The target was J6B51_00235, a putative regulatory protein from Clostridia, and the sequence used may be just one domain of it.

Target sequence: MKLVNIGYGNSIAENRIVAVVSPDSSPVKRIISDAKEKGLLIDATYGRKTKSVIVTDSTHVVLSAVSPETISGRVNENIGE

Starting nanobody (VHH): DVQLQESGGGLVQAGGSLRLSCAASGSPLTNNFVGWWRQAPGKEREFVARILPGGSTRLADSVKGRFTISIDSAENTLALQMNRLKPEDTAVYYCFAARRDFYWGQGTQVTVSS

A model of the two together, with the target as the first chain:
Amino acid sequence: MKLVNIGYGNSIAENRIVAVVSPDSSPVKRIISDAKEKGLLIDATYGRKTKSVIVTDSTHVVLSAVSPETISGRVNENIGE
Amino acid sequence: DVQLQESGGGLVQAGGSLRLSCAASGSPLTNNFVGWWRQAPGKEREFVARILPGGSTRLADSVKGRFTISIDSAENTLALQMNRLKPEDTAVYYCFAARRDFYWGQGTQVTVSS
Repeated sequence: MKLVNIGYGNSIAENRIVAVVSPDSSPVKRIISDAKEKGLLIDATYGRKTKSVIVTDSTHVVLSAVSPETISGRVNENIGE
Repeated sequence: DVQLQESGGGLVQAGGSLRLSCAASGSPLTNNFVGWWRQAPGKEREFVARILPGGSTRLADSVKGRFTISIDSAENTLALQMNRLKPEDTAVYYCFAARRDFYWGQGTQVTVSS
């Protein structure tokens, strides 16, 4: 199972990732607020500015301080350990 | 800017099949996270299926073995083939595409009668 580094020693399984986006738009902000209200928001920013919003197949939403470009690049890599 | 147009929804009897299509403009679907989400009235939205930019597919356990997701890169369309439909599959189905931002289609209603 491929793990994707999302900062601060945290990783998420690639197969759980639905999308990786910026927190800047209204649709994404609604995704964040809905997840927070339902107890499904995982904040992996360690208090730093949120740069990425990771939507998962379990409806959990993960916040990361790593840019969407960086995380998406890690997702696109072939398995090569 | 990405625009998404869904088609193929409708009324079908349990055990039947439908094929949803999502036509995209503004960006190649292969450069995006793409997939399908659904929401029944009064229920929370539910993940259905997605394709990563690298082509890896994932389906929700509730539809695995019954649904298939694919991209036609030449037509820039995303498809969801839905077989052996059940009444619990009744929902509005939304396609999405995401790269830096998250884009939704307008949704297409799928109704499965028993």

Residues are numbered sequentially along each chain, without an antibody numbering scheme. The site centered on a hydrophobic target strand running from I17 to V21, with I31, V55 and V75 nearby. Around it lay polar target residues, including E14, N15, R16, S22, S25, D57 and S72. The nanobody met this surface with its CDR loops and part of its framework.

All structures here were computer models, and every binding outcome is a prediction drawn from them rather than a measurement. Each design mutated the working design, the best one up to that point, and was compared with it.

## Design 1: R99T

The binder's R99, in CDR3, only grazed the target's V20 and V21. Replacing it with threonine was predicted to be tolerated, with no real gain or loss. T99 still brushed V20, and the position was probably too peripheral for its charge or length to matter much. The starting sequence remained the working design.

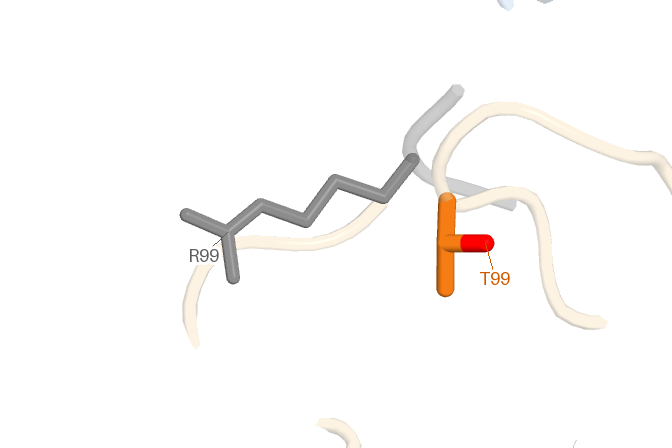
R99T, with no target residue near enough to draw; close-ups show the old side chain in gray, the new one in orange and target residues in blue. These views use one predicted model apiece and draw its polar contacts as dashes; the text goes by what most predictions agree on, which may be fewer bonds.

## Design 2: R50T

In CDR2, R50 hydrogen-bonded to the target backbone at E14, N15 and I17 and lay against V18. The calculation strongly disfavored threonine here, and it was not kept. No reliable binding arrangement emerged. Arginine can offer hydrogen bonds to several backbone carbonyls at once from the end of a long chain, and threonine was probably far too short to substitute.

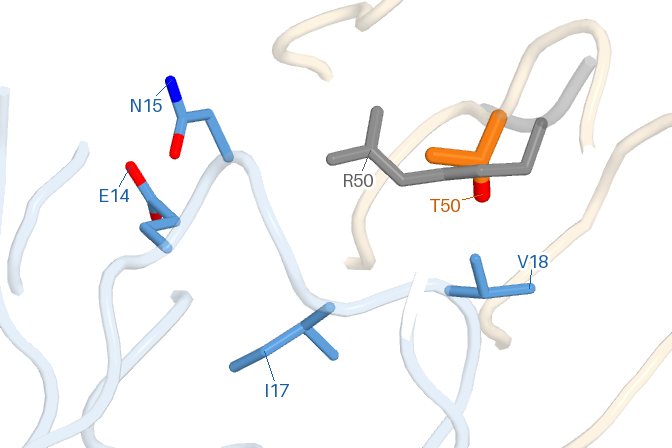
R50T with target residues E14, N15, I17 and V18.

## Design 3: L52R

The binder's L52, also in CDR2, rested against the target's E14 and V75. Arginine was expected to hurt binding, so leucine stayed. R52 kept both contacts and added a salt bridge to E14, but the binder's R50 lost its hydrogen bond to the E14 backbone. The new charge may have disturbed its neighbor, costing more than the salt bridge returned.

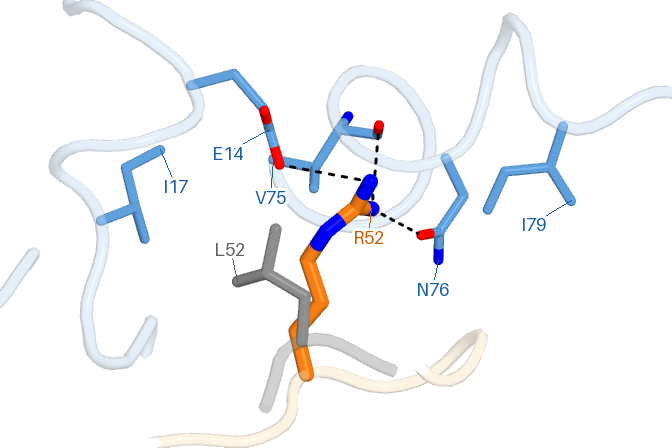
L52R with target residues E14, I17, V75, N76 and I79.

## Design 4: R50L+F96S

This design changed R50, with its bonds to the target backbone, and F96 in CDR3, which shared its contact with the target's V18. The pair was predicted to be severely damaging and was dropped. The model could not place the binder with confidence. Leucine's side chain cannot hydrogen-bond and serine offers little hydrophobic surface, so both may have contributed.

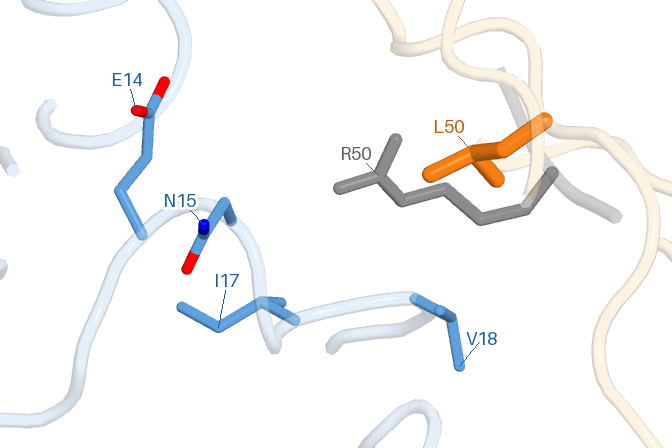
R50L with target residues E14, N15, I17 and V18.

## Design 5: R50N+P53K

Here asparagine replaced R50 beside the target's E14, N15 and I17, and lysine replaced P53, which only skimmed the target's N76. Together they were expected to hurt badly, and neither was retained. The binder's placement was again uncertain. Asparagine donates hydrogen bonds but probably lacked the reach, and any effect of losing proline's rigidity could not be separated out.

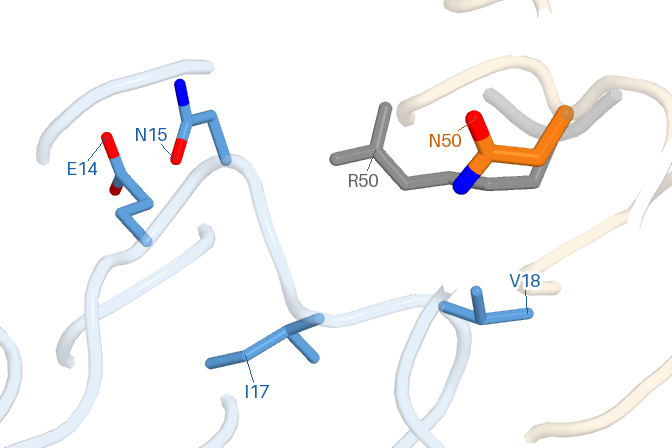
R50N with target residues E14, N15, I17 and V18.

## Design 6: F33W

From CDR1, F33 covered the target's V18, A19, V20, S72 and V75. Tryptophan was disfavored by the calculation and set aside. W33 gained contact with I17 but left S72, and the binder's L52 parted from the target's E14. Although some contacts appeared elsewhere, the larger ring may have fitted awkwardly between the target's strand and helix.

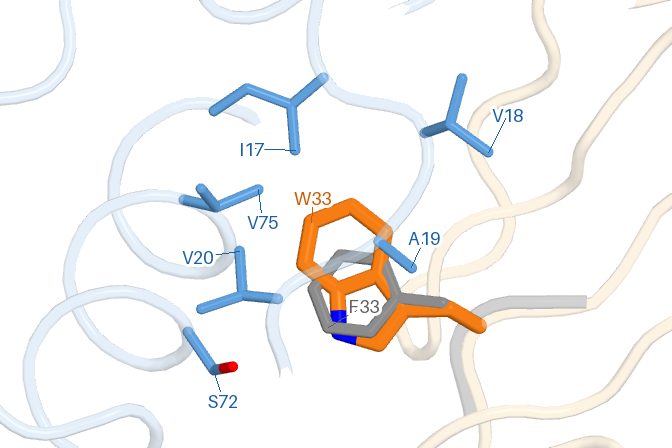
F33W with target residues I17, V18, A19, V20, S72 and V75.

## Design 7: F33Y

The same phenylalanine, lying across the target's strand and touching S72 and V75, next became tyrosine. This was predicted to be advantageous, and the sequence became the working design. Y33 stayed against V18, A19 and V20, gave up V75 and hydrogen-bonded to S72. The likely benefit was a ring of the original size with a hydroxyl placed to meet a polar partner.

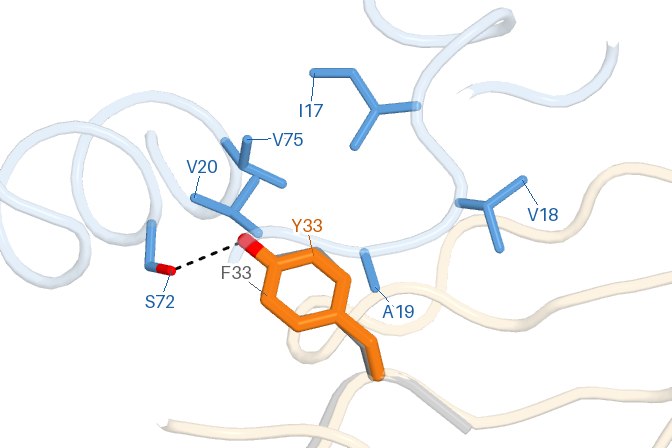
F33Y with target residues I17, V18, A19, V20, S72 and V75.

## Design 8: G54N

G54 in CDR2 had used its backbone to hydrogen-bond to the target's N76. Asparagine left the prediction essentially unchanged and was not adopted. N54 bonded instead to the target's E14 and the backbone of V75. One set of polar contacts seems to have been traded for another of similar worth.

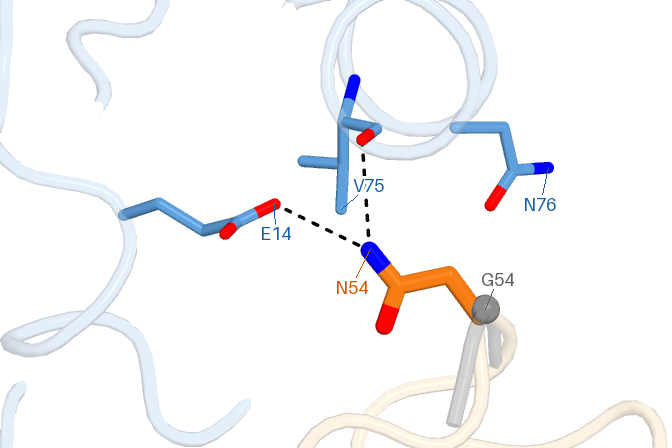
G54N with target residues E14, V75 and N76.

## Design 9: R58K+D101S

In CDR2, R58 touched the target's N15, hydrogen-bonded to its backbone and formed a salt bridge with D57. In CDR3, D101 hydrogen-bonded to the target's S25. The calculation favored the double mutation, and both changes entered the working design. K58 and S101 preserved all these interactions, though K58 also sat near the like charge of the target's R16. The contacts did not explain the gain, and neither mutation could be credited alone.

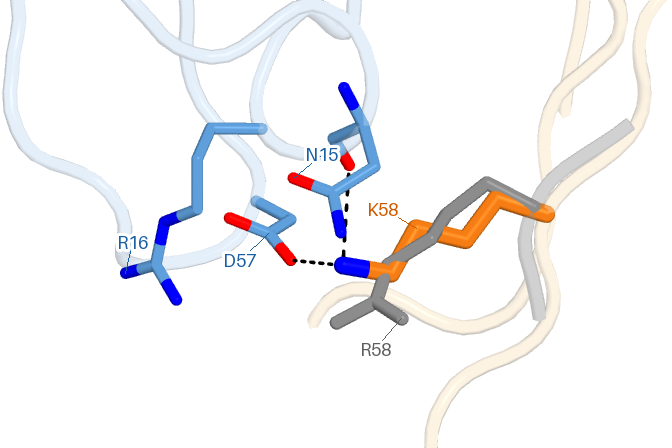
R58K with target residues N15, R16 and D57.

## Design 10: K58L

The binder's K58 linked the target's N15 backbone and D57 while lying close to R16. Leucine was expected to hurt, and lysine was retained. L58 still touched N15, but had neither the hydrogen bond nor the salt bridge. Those interactions were apparently worth more than relief from any repulsion by R16.

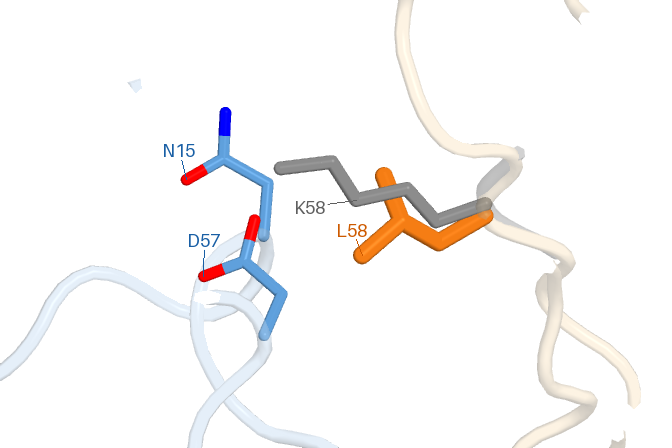
K58L with target residues N15 and D57.

## Design 11: R50W

By now R50 was bonded to the target backbone at E14 and I17 and still lay against V18. A large loss of binding was predicted for tryptophan, which was discarded. W50 kept the I17 bond and touched V18 and D57, but lost E14. The binder shifted, and its Y33 and W37 both came away from the target's V18. The rigid ring probably could not fit where the flexible arginine had.

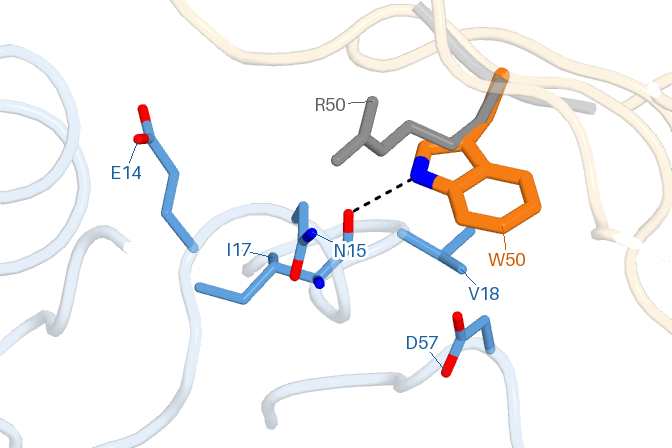
R50W with target residues E14, N15, I17, V18 and D57.

## Design 12: S101I+F102Y

In CDR3, S101 hydrogen-bonded to the target's S25, while F102 nestled against A19, I31 and V55. The combination was predicted to be damaging and went no further. I101 made only glancing contact with V21 and S25, and Y102 kept A19 and I31 but lost V55. The missing hydrogen bond, a hydroxyl in nonpolar surroundings, or both could have been responsible.

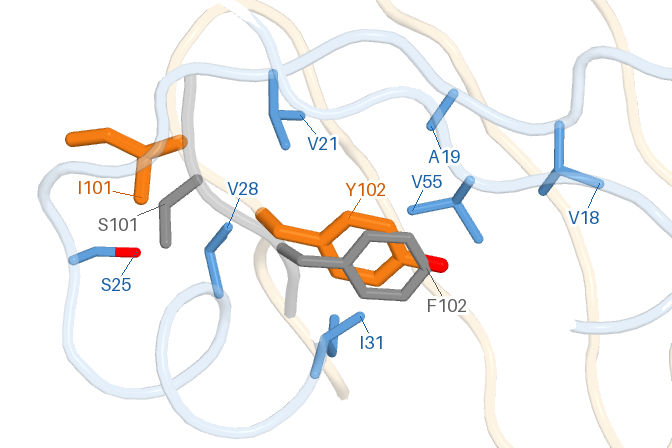
S101I+F102Y with target residues V18, A19, V21, S25, V28, I31 and V55.

## Design 13: R50S

Serine was next to replace R50 and its links to the target's E14, I17 and V18. The calculation disfavored it, and arginine stayed. S50 made no consistent contact with the target, presumably because it was too short. The penalty was milder than for the similarly small threonine, but that had been tried in an earlier working design, and the contacts did not explain the difference.

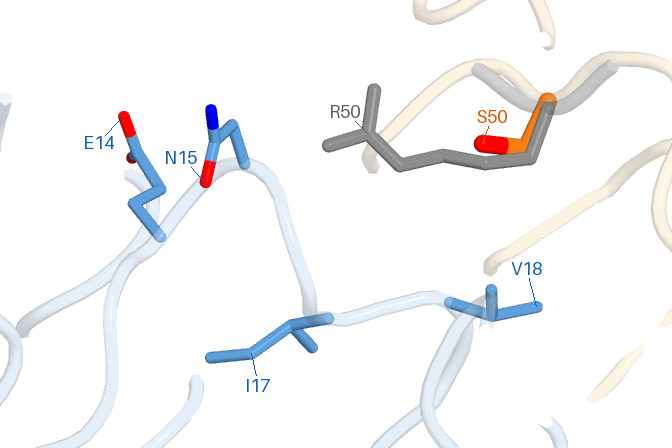
R50S with target residues E14, N15, I17 and V18.

## Design 14: R50Q+R100K

R50, bonded to the target backbone at E14 and I17, changed along with R100 in CDR3, which had a backbone-to-backbone hydrogen bond with the target's S22 and a salt bridge with E69. This pair was expected to hurt greatly and was not carried forward. Q50 touched V18 and bonded to its backbone in place of the original partners, while K100 kept S22 but lost E69. The binder's L52 also left the target's E14 and V75. Glutamine probably could not hold CDR2 as arginine had, though the lost salt bridge may have added to the cost.

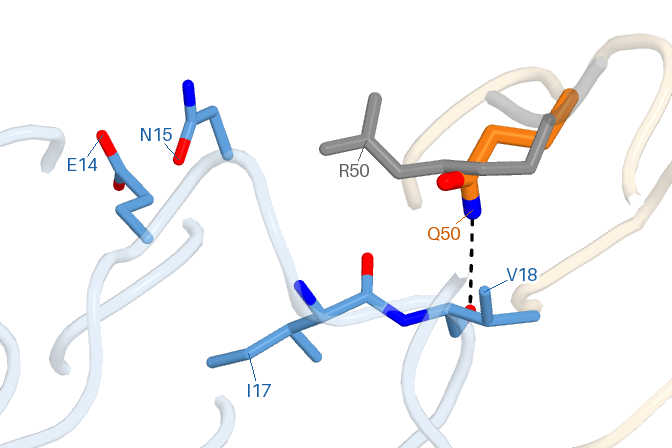
R50Q with target residues E14, N15, I17 and V18.

## Design 15: F96N+S101V

The binder's F96 leaned on the target's V18, and S101 hydrogen-bonded to S25. Changing both was disfavored by the calculation, so the working design stood. N96 had no lasting target contact, and V101 touched S25 without a hydrogen bond. Each new side chain seemed mismatched, one polar near a hydrophobic partner and the other nonpolar beside a hydroxyl, but their separate costs were unknown.

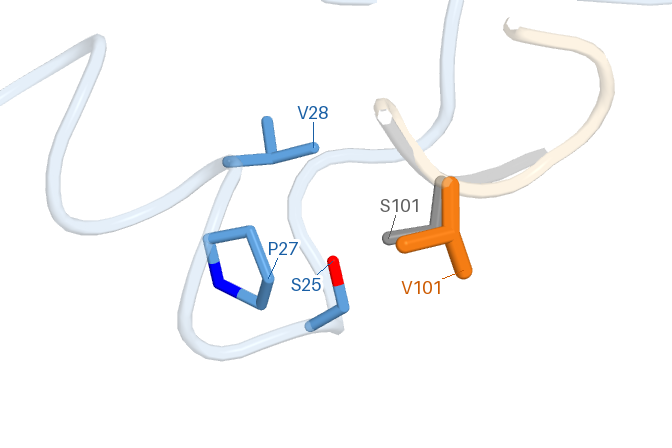
S101V with target residues S25, P27 and V28.

## Design 16: F102W

The binder's F102 occupied the hydrophobic patch formed by the target's A19, I31 and V55. Tryptophan was expected to help and joined the working design. W102 touched the same residues, while the binder's Y33 lost contact with the target's V18. No new partner accounted for the gain, but the broader ring plausibly covered the patch more fully.

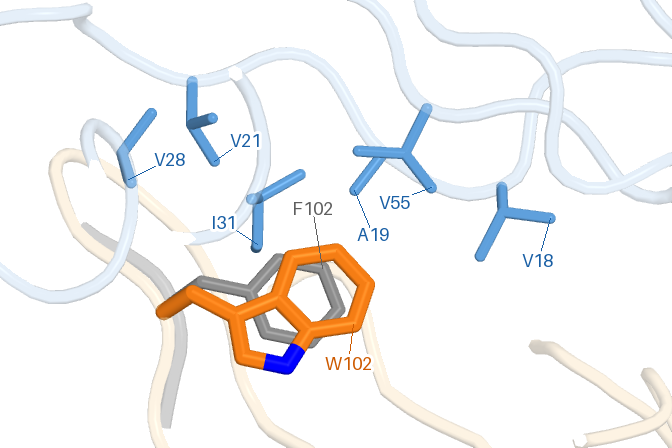
F102W with target residues V18, A19, V21, V28, I31 and V55.

## Design 17: F96Y

Tyrosine replaced the binder's F96, whose ring sat against the target's V18. The mutation was predicted to be tolerated without a clear benefit, and phenylalanine stayed. Y96 kept the contact and added a hydrogen bond to the V18 backbone, and the binder's Y33 and W102 also touched V18. The new bond may only have repaid the cost of taking a hydroxyl out of water.

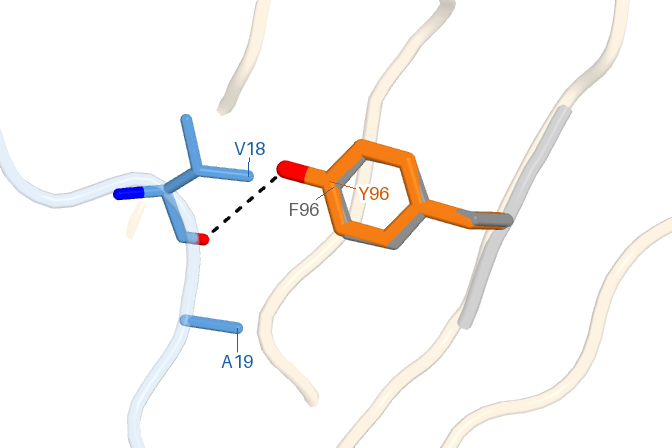
F96Y with target residues V18 and A19.

## What the predictions favor

The best sequence was design 16, carrying F33Y+R58K+D101S+F102W. It was predicted to bind far better than the starting nanobody, and its interface was modeled with confidence.

Final nanobody: DVQLQESGGGLVQAGGSLRLSCAASGSPLTNNYVGWWRQAPGKEREFVARILPGGSTKLADSVKGRFTISIDSAENTLALQMNRLKPEDTAVYYCFAARRSWYWGQGTQVTVSS

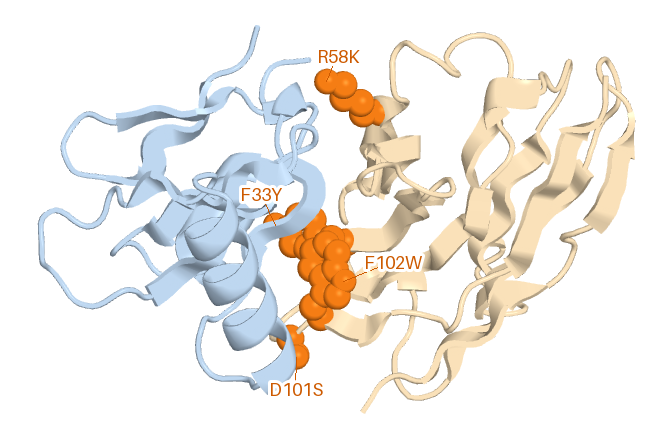
The final complex, with the target in pale blue, the binder in pale orange and side chains that differ from the start as orange spheres.

The predictions favored aromatic cover for the target's hydrophobic center. The binder's W37, F47 and F96 surrounded the target's V18, although W37 and F47 were never varied, and tyrosine served about as well at 96. Binder position 102 did best with tryptophan against A19, I31 and V55. Position 33 preferred tyrosine, which could cover A19 and V20 while bonding to S72.

Among the polar contacts, the clearest preference was for arginine at binder position 50, reaching the target backbone at E14 and I17. Every design that replaced it fared worse, most by a wide margin. Position 58 suited a positive side chain able to reach the target's N15 and D57. The favored designs also kept a small hydrogen-bonding residue at 101 beside S25, and the backbone bond from R100 to S22. Binder positions 54 and 99 each accepted the one substitution tried.

The calculations argued against replacing R50, or placing tryptophan at binder position 33, arginine at 52 or leucine at 58. With less certainty, since these came only in paired mutations, they also discouraged small polar residues at 96, branched hydrophobic ones at 101 and tyrosine at 102.